Engineer: The target is a PTS EIIA type-2 domain-containing protein from Bacillales.

Target sequence: MLKSMLTKETVVVEDTCDTWQNAVLKAGELLKNTGAIEESYITAMAESVEKNGPYMVIAPGIALLHARPEDGVNEACMSLQVLKNGVSFGHKERDPVTLAFAFGAVDAKLHLQALQQLMELFNDEERLTKLKNCENVEEALVLLNE

Starting binder: PPSEEEEEEERERERERRRMMREIVNEVYEIVLQLYFGDEELGEEEEEEREEIEEMHEEIYGKFQ

Predicted complex (target, then binder):
């Protein structure tokens, strides 16, 4: 699952992102460029952060950006931004975010299946450290596809 | 070979990691419940899906006990 969704088209390593708004916009552009989501999904993700606060920061330094499938998901998809400078989402304990995943799922089962696969990565401290310190997408993809 | 102190520090890091994993699993599960089963009354098919999701949650959570 992760290997098919996290590709050179949906993974970026960047050191110029400085706001959560720009991180959400970039995450959505990565997914929209593959045809997997509509512009309305990007808008919904941003509105959720504004309305509900930084609930999508699910672990120290890690965000899982998402909205509802009816907000505009065409097919299951995932992107990853390695945020070298770190980005504040406003979470009192878990900022700054250095790994921002964005995820579109058509149902709850697929959502948890994606989490289950991400948990293998999150449980591997060495891989996470190497991933957040990547210099380029090619390094990131190797670590993601281990 | 690592000292006993280094071994205990590693075991403590492992316990902390498992706790963090369980927290992530629970937070995402609550997100899933809200996104897919939140403010609407559930039909029979949707209730069966919620039960499957609860079973998946327990299985994932249990891996980090």
């Amino acid at each position: 699952m992760l290997k098919s969704m996290l590709t050179k088209e949906t993974v970026v390593v960047e050191d110029t992102c400085d706001t959560w708004q720009n991180a959400v916009l970039k995450a959505g552009e990565l997914l929209k460029n593959t045809g997997a989501i509509e512009e309305s999904y990007i808008t919904a993700m941003a509105e959720s952060v504004e309305k509900n606060g930084p609930y999508m920061v699910i672990a120290p330094g890690i965000a899982l950006l998402h909205a509802r499938p009816e907000d505009g998901v065409n097919e299951a998809c995932m992107s990853l931004q390695v945020l070298k400078n770190g980005v504040s989402f406003g979470h009192k304990e878990r900022d700054p975010v250095t790994l921002a995943f964005a995820f579109g799922a058509v149902d709850a089962k697929l959502h948890l299946q994606a989490l289950q696969q991400l948990m293998e990565l999150f449980n591997d401290e060495e891989r996470l450290t190497k991933l957040k310190n990547c210099e380029n997408v090619e390094e990131a993809l190797v670590l993601l596809n281990e | 070979p690592p000292s006993e102190e280094e071994e205990e520090e590693e075991r403590e890091r492992e316990r902390e990691r498992r706790r963090m994993m369980r927290e992530i699993v629970n937070e995402v599960y609550e997100i899933v419940l809200q996104l897919y089963f939140g403010d609407e009354e559930l039909g029979e098919e949707e209730e069966e899906e919620r039960e499957e999701i609860e079973e998946m949650h327990e299985e994932i959570y249990g891996k980090f006990q």

Analyst: Every structure and binding outcome here is a computer prediction, not a measurement.

Engineer: The first candidate is R17S+Y36H+E52D. Binder Arg17 and Glu52 form salt bridges with target Glu125 and Lys109, while Tyr36 touches target Pro69 and hydrogen-bonds to His111. What happens?

Analyst: It comes out far behind the start in the prediction. The His111 and Lys109 links survive, but Ser17 loses its salt bridge and His36 leaves Pro69. Either loss could contribute.

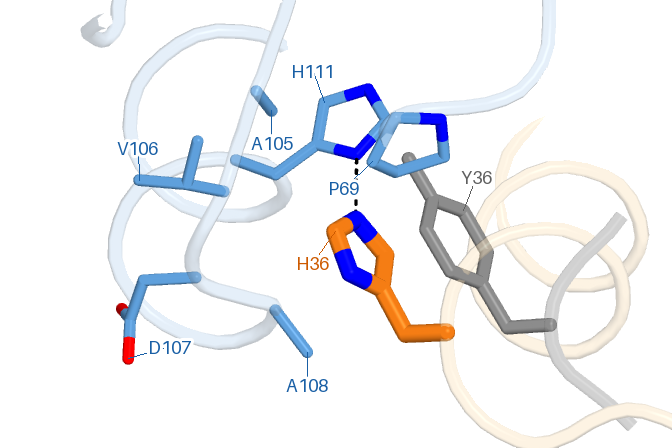
Y36H with target Pro69 and His111, the old side chain gray, the new one orange and target residues blue. Here and below, any dashes link polar atoms that lie close in one sampled model; the text goes by what most predictions agree on, which may be fewer bonds.

Engineer: What about M21N+L35Y, in the first helix? Met21 lies against target Met119, Phe122 and Asn123, and Leu35 against His66 and Arg68.

Analyst: This comes out ahead in the prediction and becomes the incumbent. Asn21 keeps Met119 and hydrogen-bonds to Asn123, while Tyr35 adds target Ala67. The amide pairing, the broader ring or both may help.

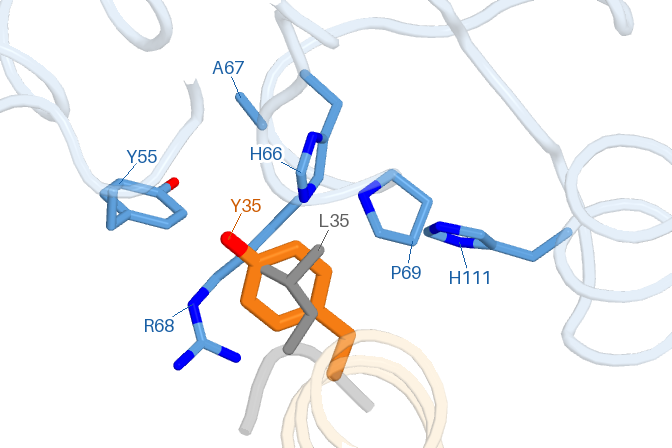
L35Y with target His66, Ala67 and Arg68.

Engineer: And N21Q, lengthening the amide that meets target Met119 and Asn123?

Analyst: The prediction puts it far behind. Gln21 bonds to the Asn123 backbone and leaves Met119, and the binder shifts, losing contact with target Ile58 and Leu115. The extra carbon seems to disturb how the helix sits.

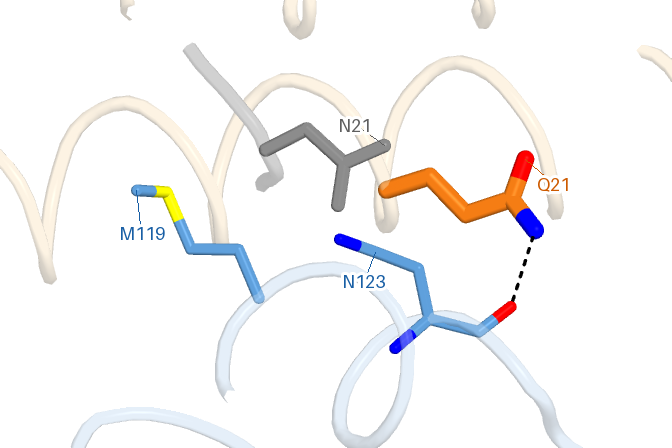
N21Q with target Met119 and Asn123.

Engineer: Next is I31Y+V32L+I53V. Ile31 touches target Tyr55 and His66; Val32 and Ile53 share target Ala108 and Leu112.

Analyst: It lands far behind in the prediction. Tyr31 loses His66, Leu32 loses Ala108, and Val53 no longer reaches target Lys109. Binder Tyr36 also parts from target His111, suggesting that the larger residues crowd this patch.

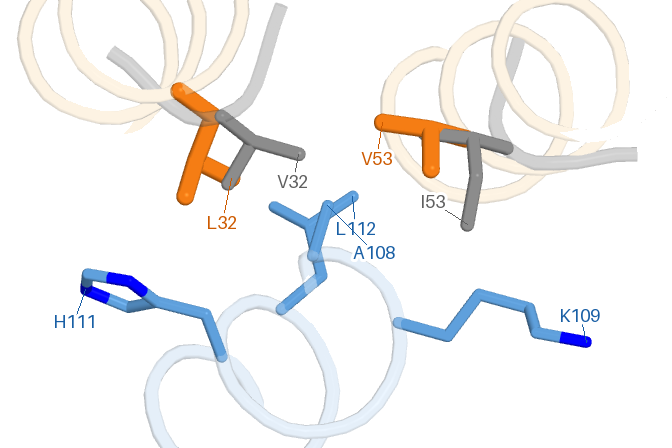
V32L+I53V with target Ala108, Lys109, His111 and Leu112.

Engineer: How does V28E fare? Val28 touches only target Leu115.

Analyst: In the prediction it comes out ahead, so Glu28 joins the incumbent. It keeps Leu115 and hydrogen-bonds to target His66 and His111. The carboxylate probably gives these histidines a polar partner that valine cannot supply.

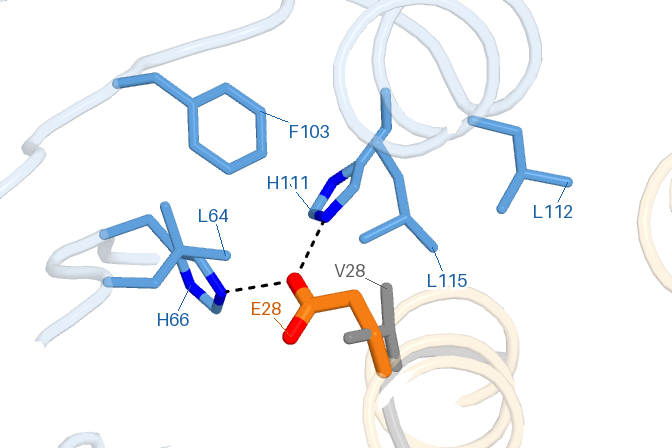
V28E with target His66, His111 and Leu115.

Engineer: In the second helix, Phe64 rests on target Met119 and Asn123. What does F64R do?

Analyst: It falls far behind in the prediction. Arg64 finds no lasting contact, so a flexible, charged chain seems a poor replacement for a ring against methionine.

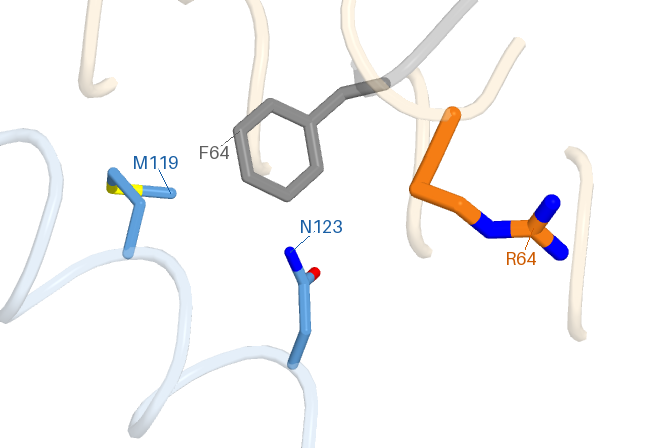
F64R with target Met119 and Asn123.

Engineer: Consider E28R+Q34G+Y36F. Glu28 bonds to both target histidines, the Gln34 backbone to target Arg68, and Tyr36 to target His111 and the Ala105 backbone.

Analyst: This comes out far behind, with no reliable predicted placement to read contacts from. Reversing the charge beside the histidines, removing tyrosine's hydroxyl and loosening the helix with glycine are all plausible costs.

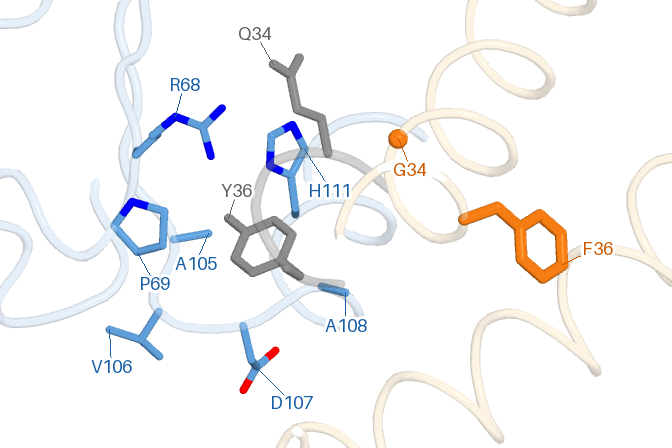
Q34G+Y36F, laid onto the incumbent's pose, with target Arg68, Ala105 and His111.

Engineer: And E28M+Y35L? Both old residues hydrogen-bond to target His66, and Tyr35 also lies along Ala67, Arg68 and Pro69.

Analyst: The prediction leaves it far behind. Met28 touches target Ile58 and Leu115, and Leu35 keeps only His66 and Arg68. Neither replaces the histidine hydrogen bonds, which likely matters.

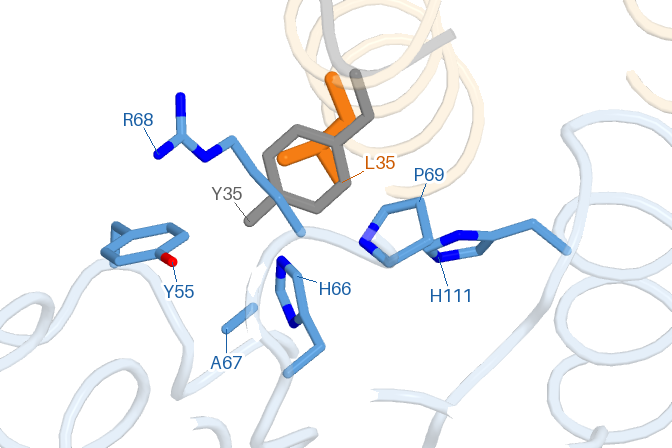
Y35L with target His66, Ala67, Arg68 and Pro69.

Engineer: What of N21Q+I53K+K63L? Asn21 bonds to target Asn123, Ile53 meets target Ala108, Lys109 and Leu112, and Lys63 grazes target Gln116 and Glu120.

Analyst: It comes out far behind in the prediction, without a dependable binding arrangement. Gln21 is already costly alone, and Lys53 may add repulsion near Lys109.

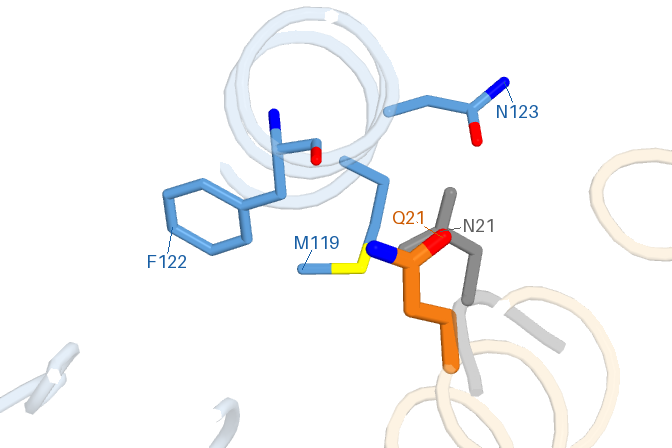
N21Q with target Met119, Phe122 and Asn123.

Engineer: Ile60 sits against target Leu112 and Gln116. How does I60E compare?

Analyst: About level in the prediction, so the incumbent stays. Glu60 keeps only Gln116, while salt bridges appear elsewhere, to target Arg94 and Lys109. Gains and losses may cancel.

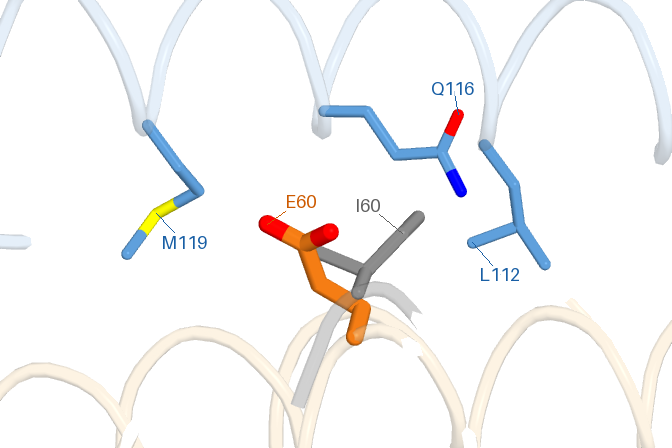
I60E with target Leu112 and Gln116.

Engineer: And I60E+F64Y, also changing the ring on target Met119 and Asn123?

Analyst: The pair comes out roughly even in the prediction and is not kept. Glu60 again touches target Gln116, and Tyr64 retains Met119. Set beside the arginine result, this suggests the ring is what counts.

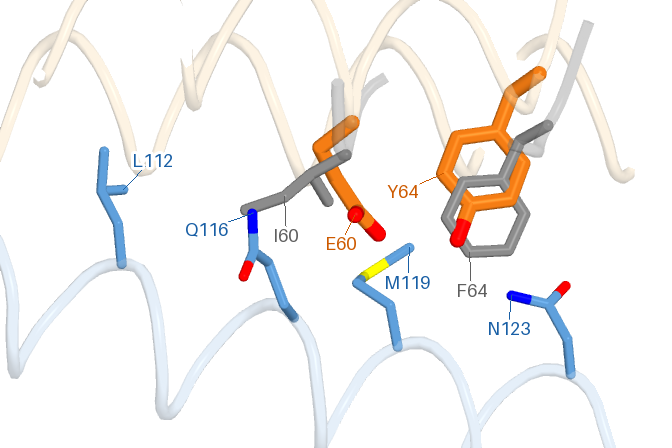
I60E+F64Y with target Gln116, Met119 and Asn123.

Engineer: Now I31P+Q34M. Ile31 contacts target Tyr55 and His66, and Gln34 leans on target Arg68.

Analyst: This one comes out behind in the prediction. Pro31 keeps only His66, and Met34 only the backbone bond to Arg68. Besides the thinner packing, proline may strain the helix.

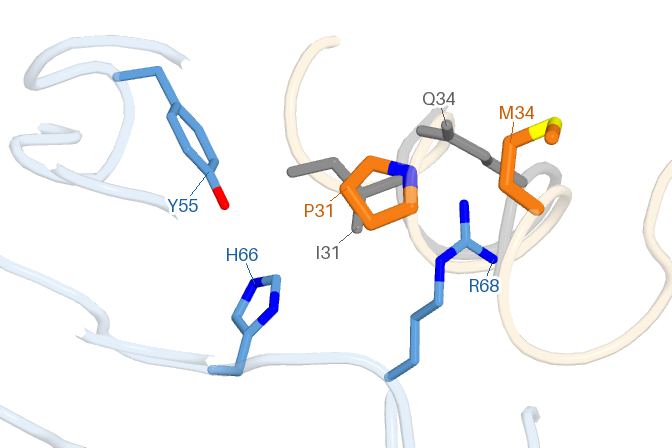
I31P+Q34M with target Tyr55, His66 and Arg68.

Engineer: What about I24F+E28K+Y35W? Ile24 touches target Ile58 and Met119, Glu28 the histidines, and Tyr35 the target's His66 loop.

Analyst: It ends far behind, and the prediction cannot place it with confidence. Lysine cannot accept hydrogen bonds as glutamate does, and the bulkier rings may fit poorly, but their effects cannot be separated.

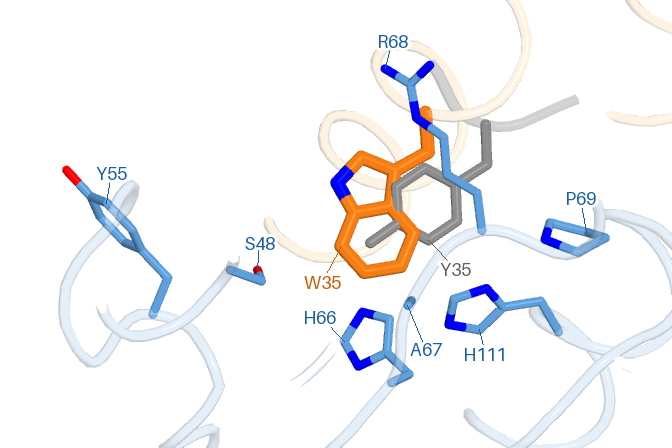
Y35W with target Tyr55, His66 and Arg68.

Engineer: Then I24W+Y36F+K63L. Ile24 meets target Ile58 and Met119, Tyr36 bonds to target Ala105 and His111, and Lys63 hardly reaches the target.

Analyst: The prediction has it far behind. Trp24 adds target Leu64, Leu115 and Phe122, and Leu63 stays peripheral, but Phe36 loses tyrosine's hydrogen bonds. The missing hydroxyl is a likely cost, though tryptophan's bulk could also hurt.

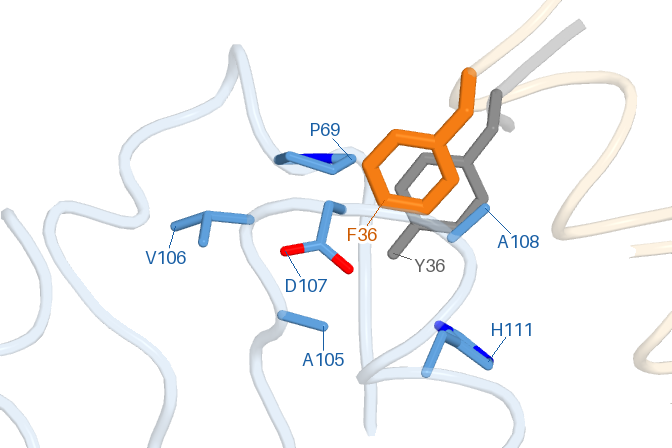
Y36F with target Pro69, Ala105 and His111.

Engineer: How about M56L+I60K? Met56 touches target Lys109 and Leu112, and Ile60 touches Leu112 and Gln116.

Analyst: Far behind is where it comes out in the prediction. Leu56 makes no stable contact, and Lys60 keeps only Gln116. Since Glu60 loses Leu112 at little cost, the methionine's removal or the new positive charge seems more likely responsible.

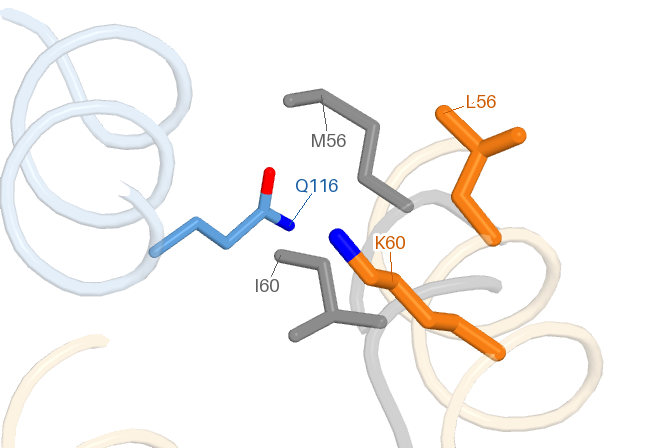
M56L+I60K with target Gln116, the old binder laid onto the new pose.

Engineer: And I31L+Y36L? Ile31 meets target Tyr55 and His66, while Tyr36 nestles among target Pro69, Asp107, Ala108 and His111.

Analyst: That candidate drops far behind in the prediction. Leu31 only brushes His66, and Leu36 keeps just Ala108. Hydrophobicity alone apparently cannot replace the original shapes and hydrogen bonds.

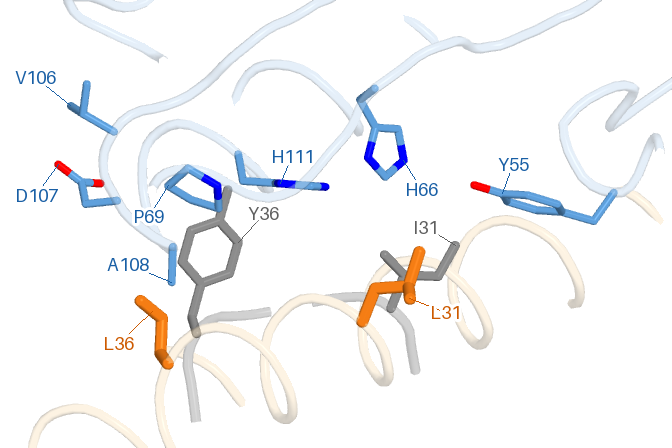
I31L+Y36L with target Tyr55, His66, Ala108 and His111.

Engineer: Take R17E+E28L+I31A. Arg17 pairs with target Glu125, Glu28 with the histidines, and Ile31 touches target Tyr55 and His66.

Analyst: It comes out far behind, and its predicted position is uncertain. From chemistry alone, Glu17 could repel Glu125, Leu28 cannot bond to the histidines, and Ala31 offers less surface.

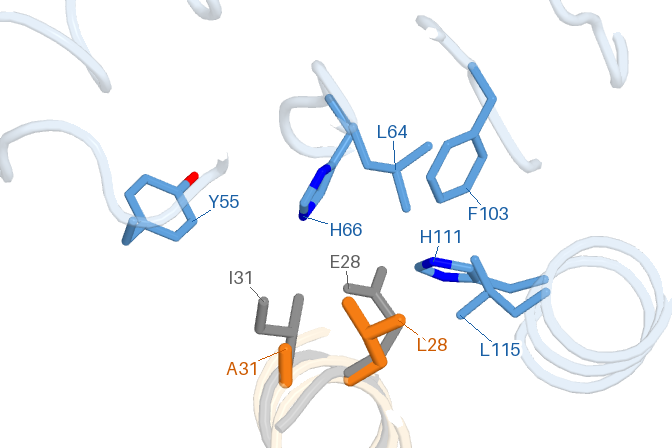
E28L+I31A with target Tyr55, His66 and His111.

Engineer: What about V25L+Q34D+H57Y? Val25 touches target Met119, Gln34 meets target Arg68, and His57 skims target Leu112.

Analyst: The prediction puts it ahead, and all three substitutions are kept. Leu25 adds target Leu115, Asp34 forms a salt bridge with Arg68, and Tyr57 settles against Leu112, which binder Val32 and Ile53 release. Fuller packing and charge pairing may both contribute.

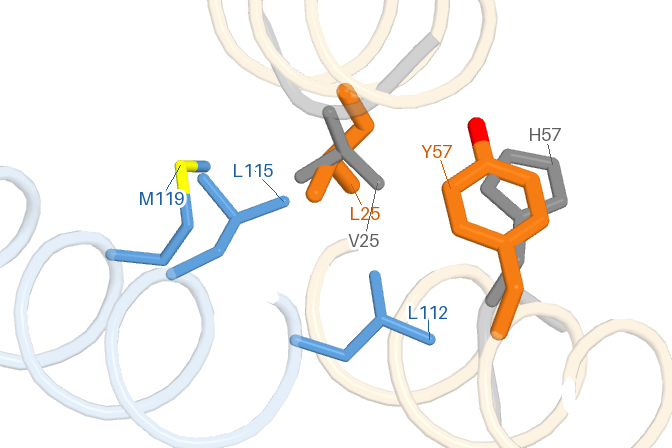
V25L+H57Y with target Leu112, Leu115 and Met119.

Engineer: Val32 now touches target Ala108 and His111. What does V32I do?

Analyst: It comes out about level in the prediction, so Val32 stays. Ile32 regains target Leu112, but the added contact brings no evident benefit.

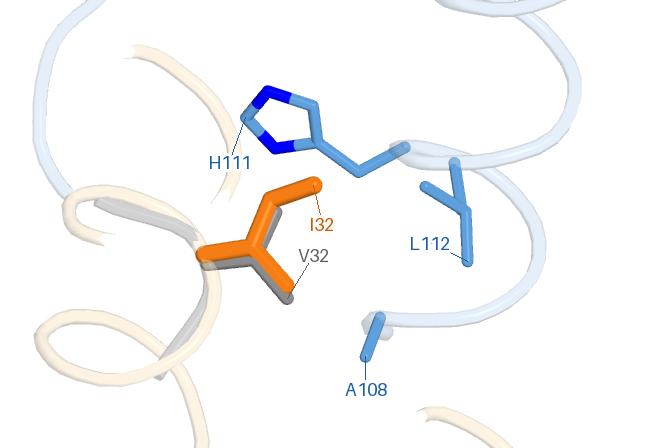
V32I with target Ala108, His111 and Leu112.

Engineer: Which design is best overall?

Analyst: The incumbent carrying M21N+V25L+V28E+Q34D+L35Y+H57Y, which comes out far ahead of the start, with a confidently predicted interface.

Final binder: PPSEEEEEEERERERERRRMNREILNEEYEIVLDYYFGDEELGEEEEEEREEIEEMYEEIYGKFQ

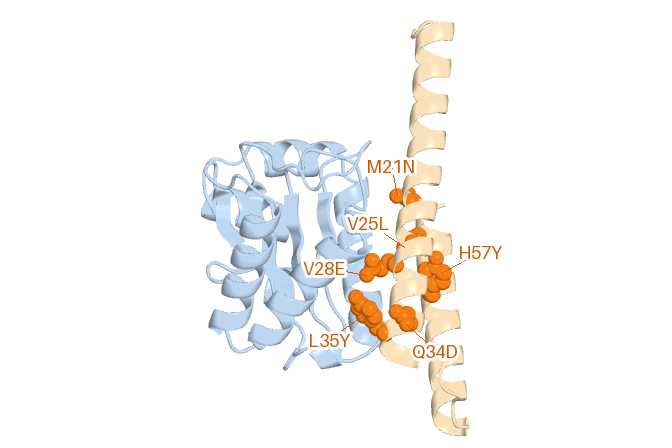
The final complex, with the target pale blue, the binder pale orange and side chains that differ from the start as orange spheres.

Engineer: What does this target want from a binder?

Analyst: The predictions favor hydrogen-bonding partners around target His66 and His111: glutamate at binder position 28 and tyrosines at 35 and 36. They also favor a short amide at 21 facing target Asn123, and opposite charges at the edges, with binder Arg17, Glu23 and Asp34 meeting target Glu125, Arg94 and Arg68.

For packing, they favor binder Ile24, Leu25 and an aromatic ring at 64 around target Met119, Ile31 against target His66, and Met56 and Tyr57 on target Leu112. Position 32 tolerates isoleucine, and 60 tolerates glutamate. The preferences at 21, 28 and 64 are clearest, because single substitutions isolate them.

The predictions argue against glutamine at 21 and arginine at 64. Less directly, combined substitutions argue against positive or nonpolar residues at 28, proline or glycine within the first helix, and replacing binder Ile31 or Tyr36.